Designing a minibinder against an HNH endonuclease

A methionine stands out near the end of a target helix, a flexible, nonpolar side chain at a site otherwise rich in arginines. The target was an HNH endonuclease from Amycolatopsis, possibly one domain of the protein, and the binder was a helical miniprotein of 76 residues. Every structure and effect on binding described here came from computation, not laboratory testing.

Target sequence: MGLSTYNGFSGAQRERVQSWLTREFAAGRIERPTQCESCGQNEGVIDAHHENYDEPTSFVGLCVICHLALHCRFRNTEGFLEYRRRVAEGYQHPAVLDRRTALGELQRTVMKGVFPGRVRPDAPGATFLDSLRVPQPAQLW

Starting binder: QSREELYRLGRRRLARDPRLKEKIEKMERLVRSGASKEELDAAAEEFLEAYAKMEDYTEDSEDAAMDIVFTLFASQ

Modelled complex:
Amino acid sequence: MGLSTYNGFSGAQRERVQSWLTREFAAGRIERPTQCESCGQNEGVIDAHHENYDEPTSFVGLCVICHLALHCRFRNTEGFLEYRRRVAEGYQHPAVLDRRTALGELQRTVMKGVFPGRVRPDAPGATFLDSLRVPQPAQLW
Amino acid sequence: QSREELYRLGRRRLARDPRLKEKIEKMERLVRSGASKEELDAAAEEFLEAYAKMEDYTEDSEDAAMDIVFTLFASQ
Repeated sequence: MGLSTYNGFSGAQRERVQSWLTREFAAGRIERPTQCESCGQNEGVIDAHHENYDEPTSFVGLCVICHLALHCRFRNTEGFLEYRRRVAEGYQHPAVLDRRTALGELQRTVMKGVFPGRVRPDAPGATFLDSLRVPQPAQLW
Repeated sequence: QSREELYRLGRRRLARDPRLKEKIEKMERLVRSGASKEELDAAAEEFLEAYAKMEDYTEDSEDAAMDIVFTLFASQ
């Protein structure tokens, strides 16, 4: 079993787009993201995130924590909204260099309210995150 | 896919590892018994620590782990 459904897009479509994009990055035909477009972080792992897999070249760069927090919005909407508010105020989580630890860091942040990072008042904030659809908290699709 | 189906699939995937199975079962017992938030958070930390060390880690393990932890606690 591969990737699960996200934002109404099947795991199969997500896998095809990610495989294609990985090849484009490796060939140098598309430039890899190097900075989180949400919190401004440029250290650690930066993912290419799609809201619409029908547009494979329309991705945003997100650090692992922002990326997982965004995926969390369908599972823990209140925690995501608190995380988003903090990012809008300049919050930046410590860089995650080992992806395996990212969910533990997210759990401490989103579910326990522990924000170990720093606030950079001049960071760009979470404009991308503010435009996202936020579901009713009691429902998954 | 319903939340219940996503949980079931993630659980099946990760419970193949006996250490993860034990931690998942602990979280499930705590939820059923009405354990405190502090107890549930501690059990989630134990699960995620074991998850970070699993030998058969794959890219889809993140979705599975997220489905387990956040679905269980969303029912609070």

The binder's third helix ran along the target from Arg100 to Lys112. Its fourth helix offered nonpolar side chains to that methionine, the target's Met111, and acids to the target's Arg75 and Arg99. Each round edited the baseline, the best binder up to that point.

Round 1 combined Arg13His and Phe70Val. Arg13 had touched the target's Met1, and Phe70 its Cys72, Arg75, Leu106 and Met111. The interface was predicted to become weaker, and the edits were dropped. His13 found no lasting partner, while Val70 reached only the target's Arg75 and Met111. Valine probably filled too little space, although either edit could have been responsible.

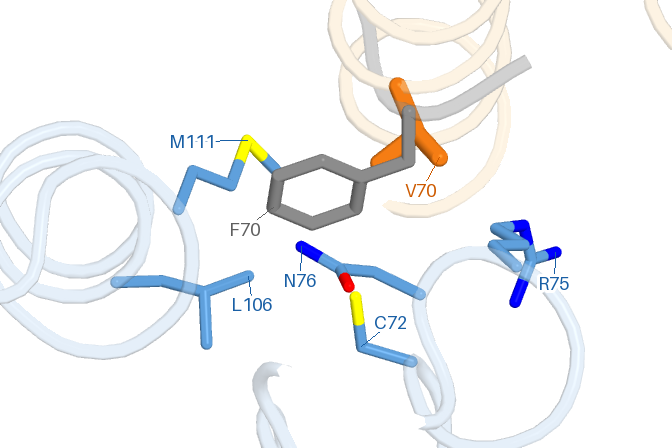
Phe70Val is shown near the target's Cys72, Arg75, Leu106 and Met111, with the old side chain gray, the new one orange and target residues blue. These views use one predicted model apiece and draw its polar contacts as dashes; the text counts only contacts that most of the models share.

Round 2 tried Met66Tyr, at a residue nestled among the target's Leu68, His71, Arg75 and Leu103. The modelled binder held on far more loosely than the baseline, which stayed in place. No reliable complex emerged, but a rigid ring may not fit where methionine could bend.

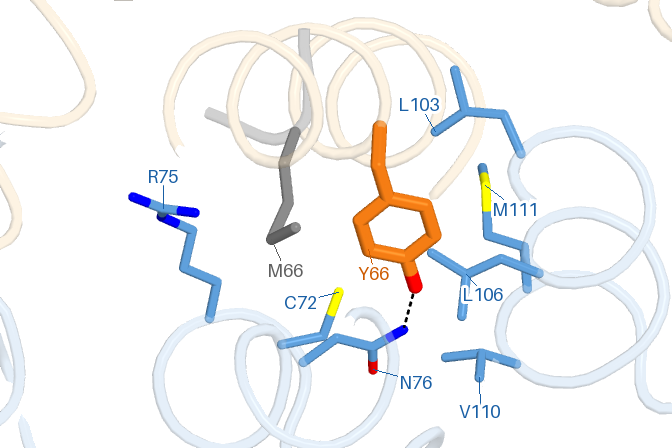
Met66Tyr is shown with the target's Cys72, Arg75, Leu103 and Leu106.

Round 3 made Glu62Tyr, replacing a salt-bridge partner of the target's Arg99. The edit greatly weakened predicted binding and was discarded. The binder's placement became uncertain, plausibly because tyrosine could not supply the negative charge.

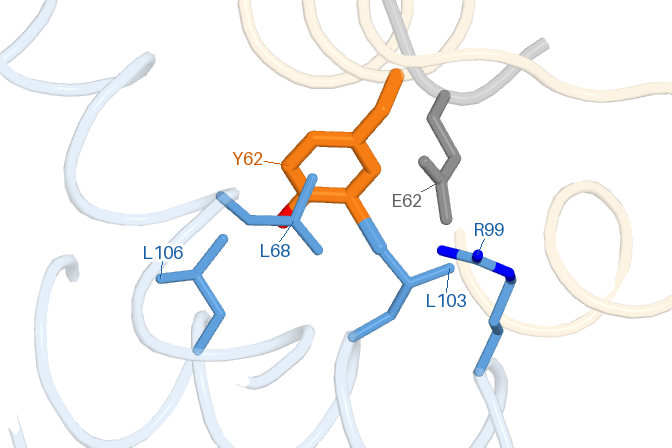
Glu62Tyr is shown with the target's Leu68, Arg99 and Leu103.

Round 4 paired Arg3Asn with Tyr51Pro. Arg3 had grazed the target's Leu140, and Tyr51 had rested against its Leu103. The pair severely impaired computed binding and was rejected. No dependable arrangement was found. Proline, which lacks a backbone amide hydrogen, may have disrupted the third helix, though it was not tested alone.

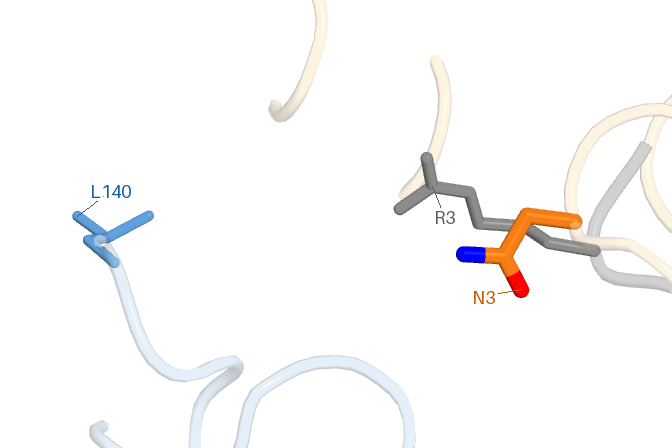
Arg3Asn is shown beside the target's Leu140.

Round 5 introduced Asp60Leu and Val69Tyr, at residues touching the target's Gly2 and Met111, respectively. The predicted interface became much weaker, so the baseline stood. Without a trustworthy complex, lost polarity at 60 could not be distinguished from crowding at 69.

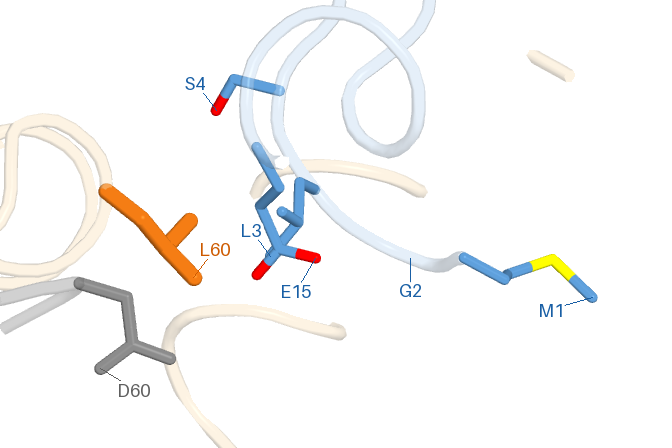
Asp60Leu is shown with the target's Gly2, Leu3, Ser4 and Glu15.

Round 6 combined Asp41Tyr and Ser75Leu. Asp41 had lain against the target's Lys112, while the binder's Ser75 had no regular partner. The binder was predicted to hold on more tightly and became the baseline. Tyr41 touched the target's Met111 and Lys112 and hydrogen-bonded to the Met111 backbone, as the binder's Lys37 had previously done. Leu75 stayed off the interface. The ring's added coverage offered a likely explanation, but leucine might also have steadied its helix.

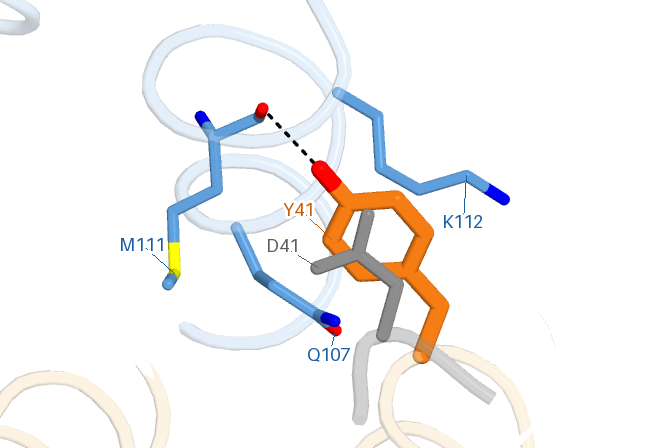
Asp41Tyr is shown with the target's Gln107, Met111 and Lys112.

Round 7 made Arg13Tyr and the reversal Tyr41Asp. Arg13 had been skimming the target's Met1, and Tyr41 had been engaging its Met111 and Lys112. The edits weakened predicted binding and were dropped. Tyr13 settled against the target's Met1, but Asp41 retained only Lys112. This supported the value of the ring without isolating it.

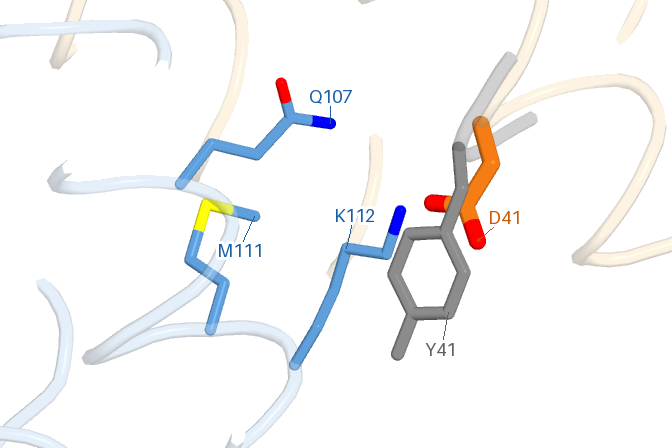
Tyr41Asp is shown with the target's Gln107, Met111 and Lys112.

Round 8 brought Tyr41Gln, Ala52Thr and Asp63Gln. Besides Tyr41's contacts, it put in play Ala52's backbone hydrogen bond to the target's Arg100 and Asp63's bonds to its Ser4 and Arg75. The set impaired modelled binding and was not kept. Gln41 exchanged the target's Met111 for a hydrogen bond to Gln107, Thr52 preserved the backbone bond, and Gln63 kept Ser4 but lost the Arg75 salt bridge. Both the missing ring and the missing charge could have mattered.

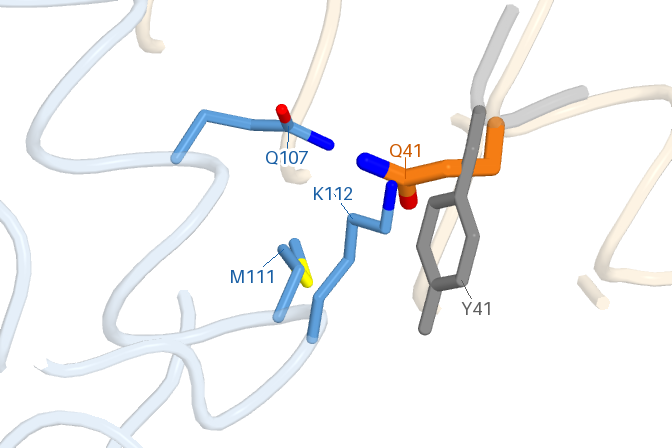
Tyr41Gln is shown with the target's Gln107, Met111 and Lys112.

Round 9 joined Tyr41Phe, which removed the hydroxyl near the target's Met111, to Ala44Leu, at a residue just brushing its Gln107. The computed interface became weaker, and the baseline remained. Phe41 touched only the target's Lys112, and Leu44 made little more contact than alanine had. Extra bulk at 44 may have shifted the helices, or the lost hydrogen bond may have counted.

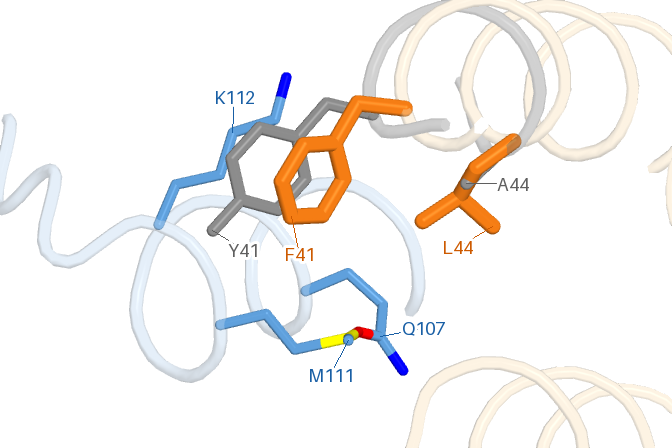
Tyr41Phe and Ala44Leu are shown with the target's Gln107, Met111 and Lys112.

Round 10 tested Leu48Trp, where leucine had covered the target's Leu103, Gly104 and Gln107. The binder was expected to hold on more tightly, and the edit was carried forward. Trp48 still covered the target's Leu103 and Gly104 and added a hydrogen bond to Gln107. Glycine, having no side chain, probably left room for the broad indole. Nearby, the binder's Glu45 switched its salt bridge from the target's Lys112 to Arg108.

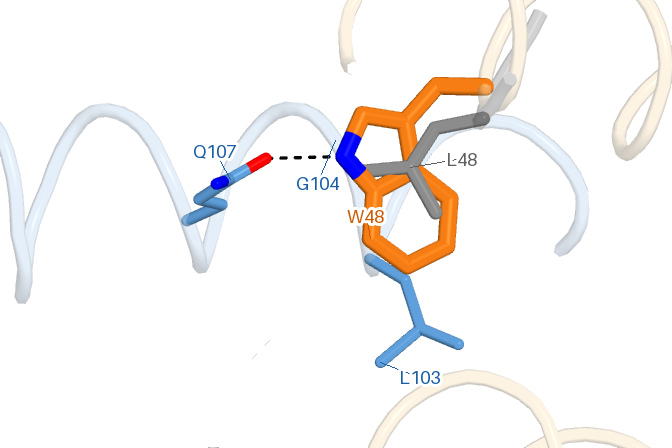
Leu48Trp is shown with the target's Leu103, Gly104 and Gln107.

Round 11 combined Glu4Leu, Met54Gln and Thr58Ser. Of the old residues, only Met54 had a consistent contact, a backbone hydrogen bond to the target's Arg100. The edits improved predicted binding and entered the baseline together. Leu4 met the target's Trp141, Gln54 kept the backbone bond, and Ser58 remained free. The binder's Arg3 and Arg13 also engaged the target's Arg75 and Gly2 backbone, respectively. A new nonpolar contact may have anchored the first helix, but no single edit could be credited.

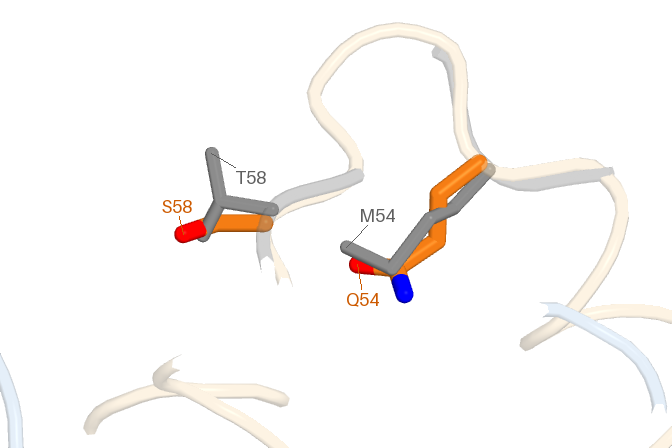
Met54Gln and Thr58Ser are shown with no target residue close enough to draw.

Round 12 paired Glu62Gly with Ala74Leu. Glu62 now touched the target's Leu68 and Leu103 as well as pairing with Arg99, while Ala74 lay at the fringe of its Leu140. The pair sharply impaired predicted binding and was discarded. The complex could not be placed reliably. As in round 3, the acid was gone, although glycine's flexibility or leucine's bulk could have contributed.

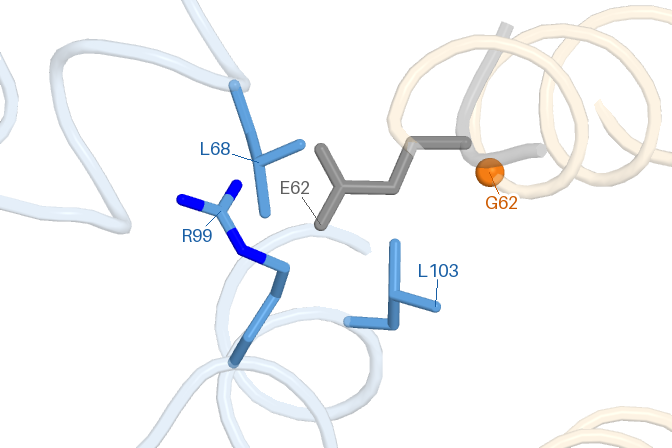
Glu62Gly is shown with the target's Leu68, Arg99 and Leu103.

Round 13 returned to Tyr41Phe, now with Phe73Met, both old rings having touched the target's Met111. The modelled interface became neither stronger nor weaker, and the baseline was retained. Phe41 lay against the target's Gln107, Arg108 and Lys112, while Met73 maintained the Met111 contact. The hydroxyl thus seemed dispensable here, which cast more suspicion on Ala44Leu in round 9.

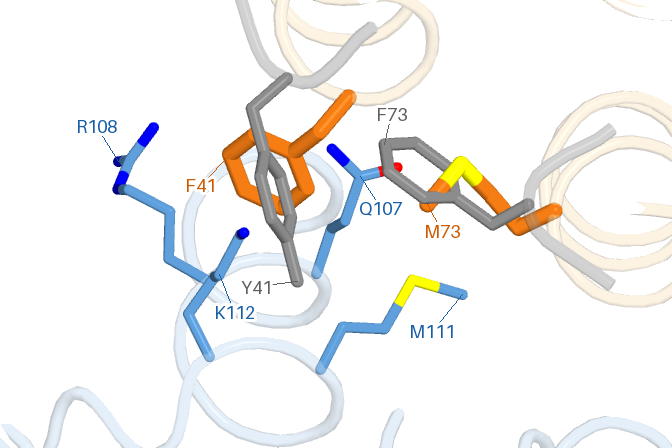
Tyr41Phe and Phe73Met are shown with the target's Gln107, Arg108, Met111 and Lys112.

Round 14 made Ala44Val, at the edge of the target's Gln107, and Leu75Glu, at a binder position without a stable contact. The binder was predicted to hold on more loosely, so neither was kept. Val44 pressed against the target's Gln107 and Glu75 stayed unpaired, but the binder's Leu4 and Tyr41 lost nonpolar contacts. Enlarging position 44 may again have disturbed the fit, though the glutamate was not ruled out.

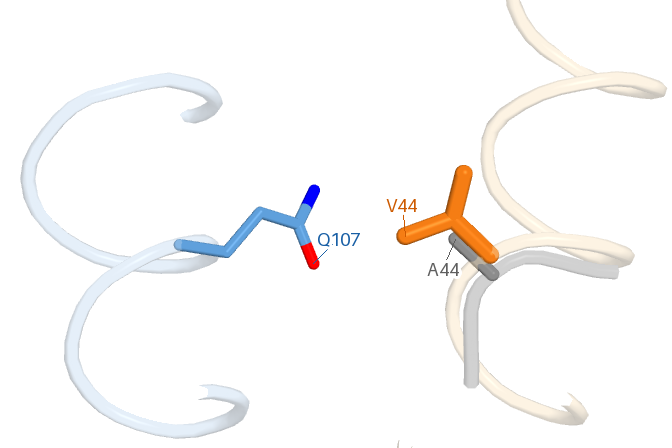
Ala44Val is shown beside the target's Gln107.

Round 15 tried Trp48Ser and Phe73Ser, removing rings from the target's Leu103, Gly104 and Gln107 patch and from its Met111. The edits weakened computed binding and were rejected. Ser48 still touched the target's Leu103 and hydrogen-bonded to Gln107 but lost Gly104, and Ser73 still reached Met111. Apparently a hydrogen bond could not make up for the lost surface.

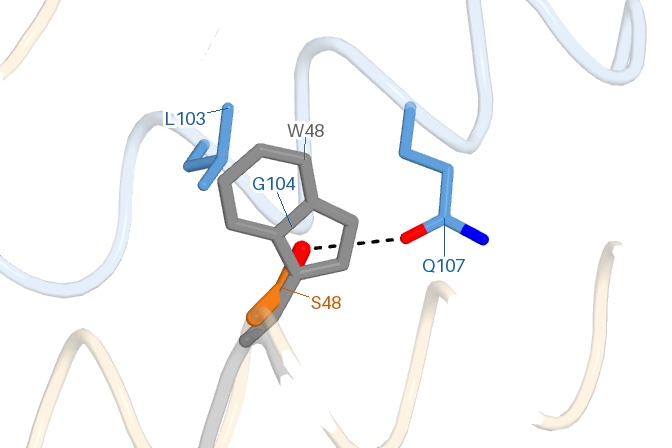
Trp48Ser is shown with the target's Leu103, Gly104 and Gln107.

Round 16 tested Phe70Gln, at a ring now surrounded by the target's Cys72, Arg75, Asn76, Val110 and Met111. The edit impaired predicted binding and was dropped. Gln70 only skimmed the target's Arg75, Asn76 and Met111. Like valine earlier, it probably left this hollow underfilled.

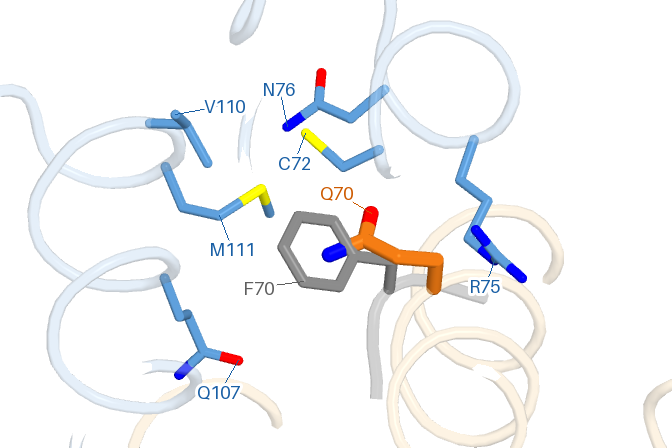
Phe70Gln is shown with the target's Cys72, Arg75, Asn76, Val110 and Met111.

Round 17 combined Tyr57Lys and Asp60Ser. Tyr57 had leaned on the target's Arg100, and Asp60 had touched its Gly2 and Leu3 near the like-charged Glu15. The predicted interface became far weaker, and the baseline stood. Ser60 hydrogen-bonded to the target's Glu15 and Lys57 still reached Arg100, but the binder's Ala52 and Gln54 lost their backbone bonds to that arginine. Repulsion from lysine may have unsettled the loop, although Asp60 had also been replaced in the poorly faring round 5.

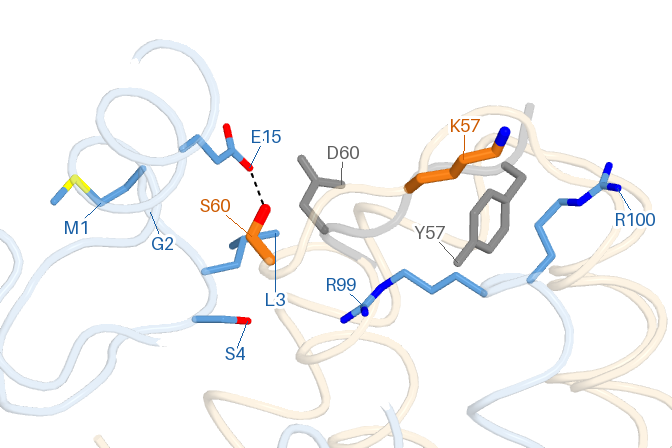
Tyr57Lys and Asp60Ser are shown with the target's Gly2, Leu3, Glu15 and Arg100.

The best design overall came from round 11 and carried Glu4Leu, Asp41Tyr, Leu48Trp, Met54Gln, Thr58Ser and Ser75Leu. It was predicted to bind far better than the starting binder, with a confidently modelled interface.

Final binder: QSRLELYRLGRRRLARDPRLKEKIEKMERLVRSGASKEELYAAAEEFWEAYAKQEDYSEDSEDAAMDIVFTLFALQ

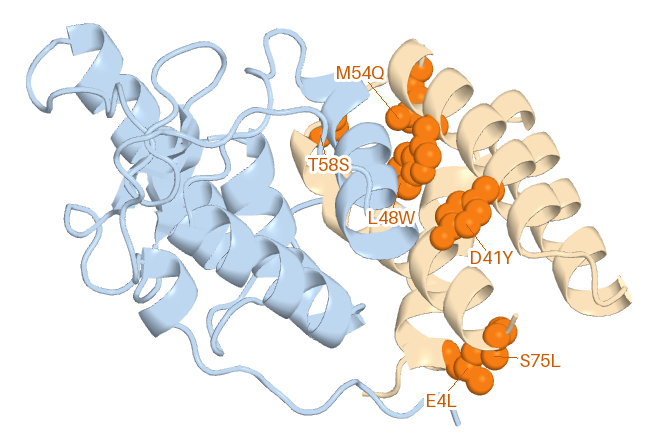
The whole final complex is shown with the target pale blue, the binder pale orange and side chains that differ from the start as orange spheres.

For this target, the predictions favored broad side chains along the helical face: binder Trp48 over the target's Leu103 and Gly104, binder Phe70 between its Cys72 and Met111, and an aromatic residue at binder position 41 near its Lys112. They also favored flexible methionine at binder position 66 and a sizeable nonpolar residue at 73, with less certain support for leucine at 4 against the target's Trp141. Acids suited the arginines, especially binder Glu62 opposite the target's Arg99, with binder Asp63 and Asp67 opposite its Arg75. The binder's backbone at 52 and 54 held the target's Arg100, with binder Tyr57 alongside. The clearest things to avoid were tyrosine at binder positions 62 and 66 and glutamine at 70. On evidence from combined edits, the predictions also discouraged bulk at 44, proline at 51, lysine at 57 and replacing Asp60.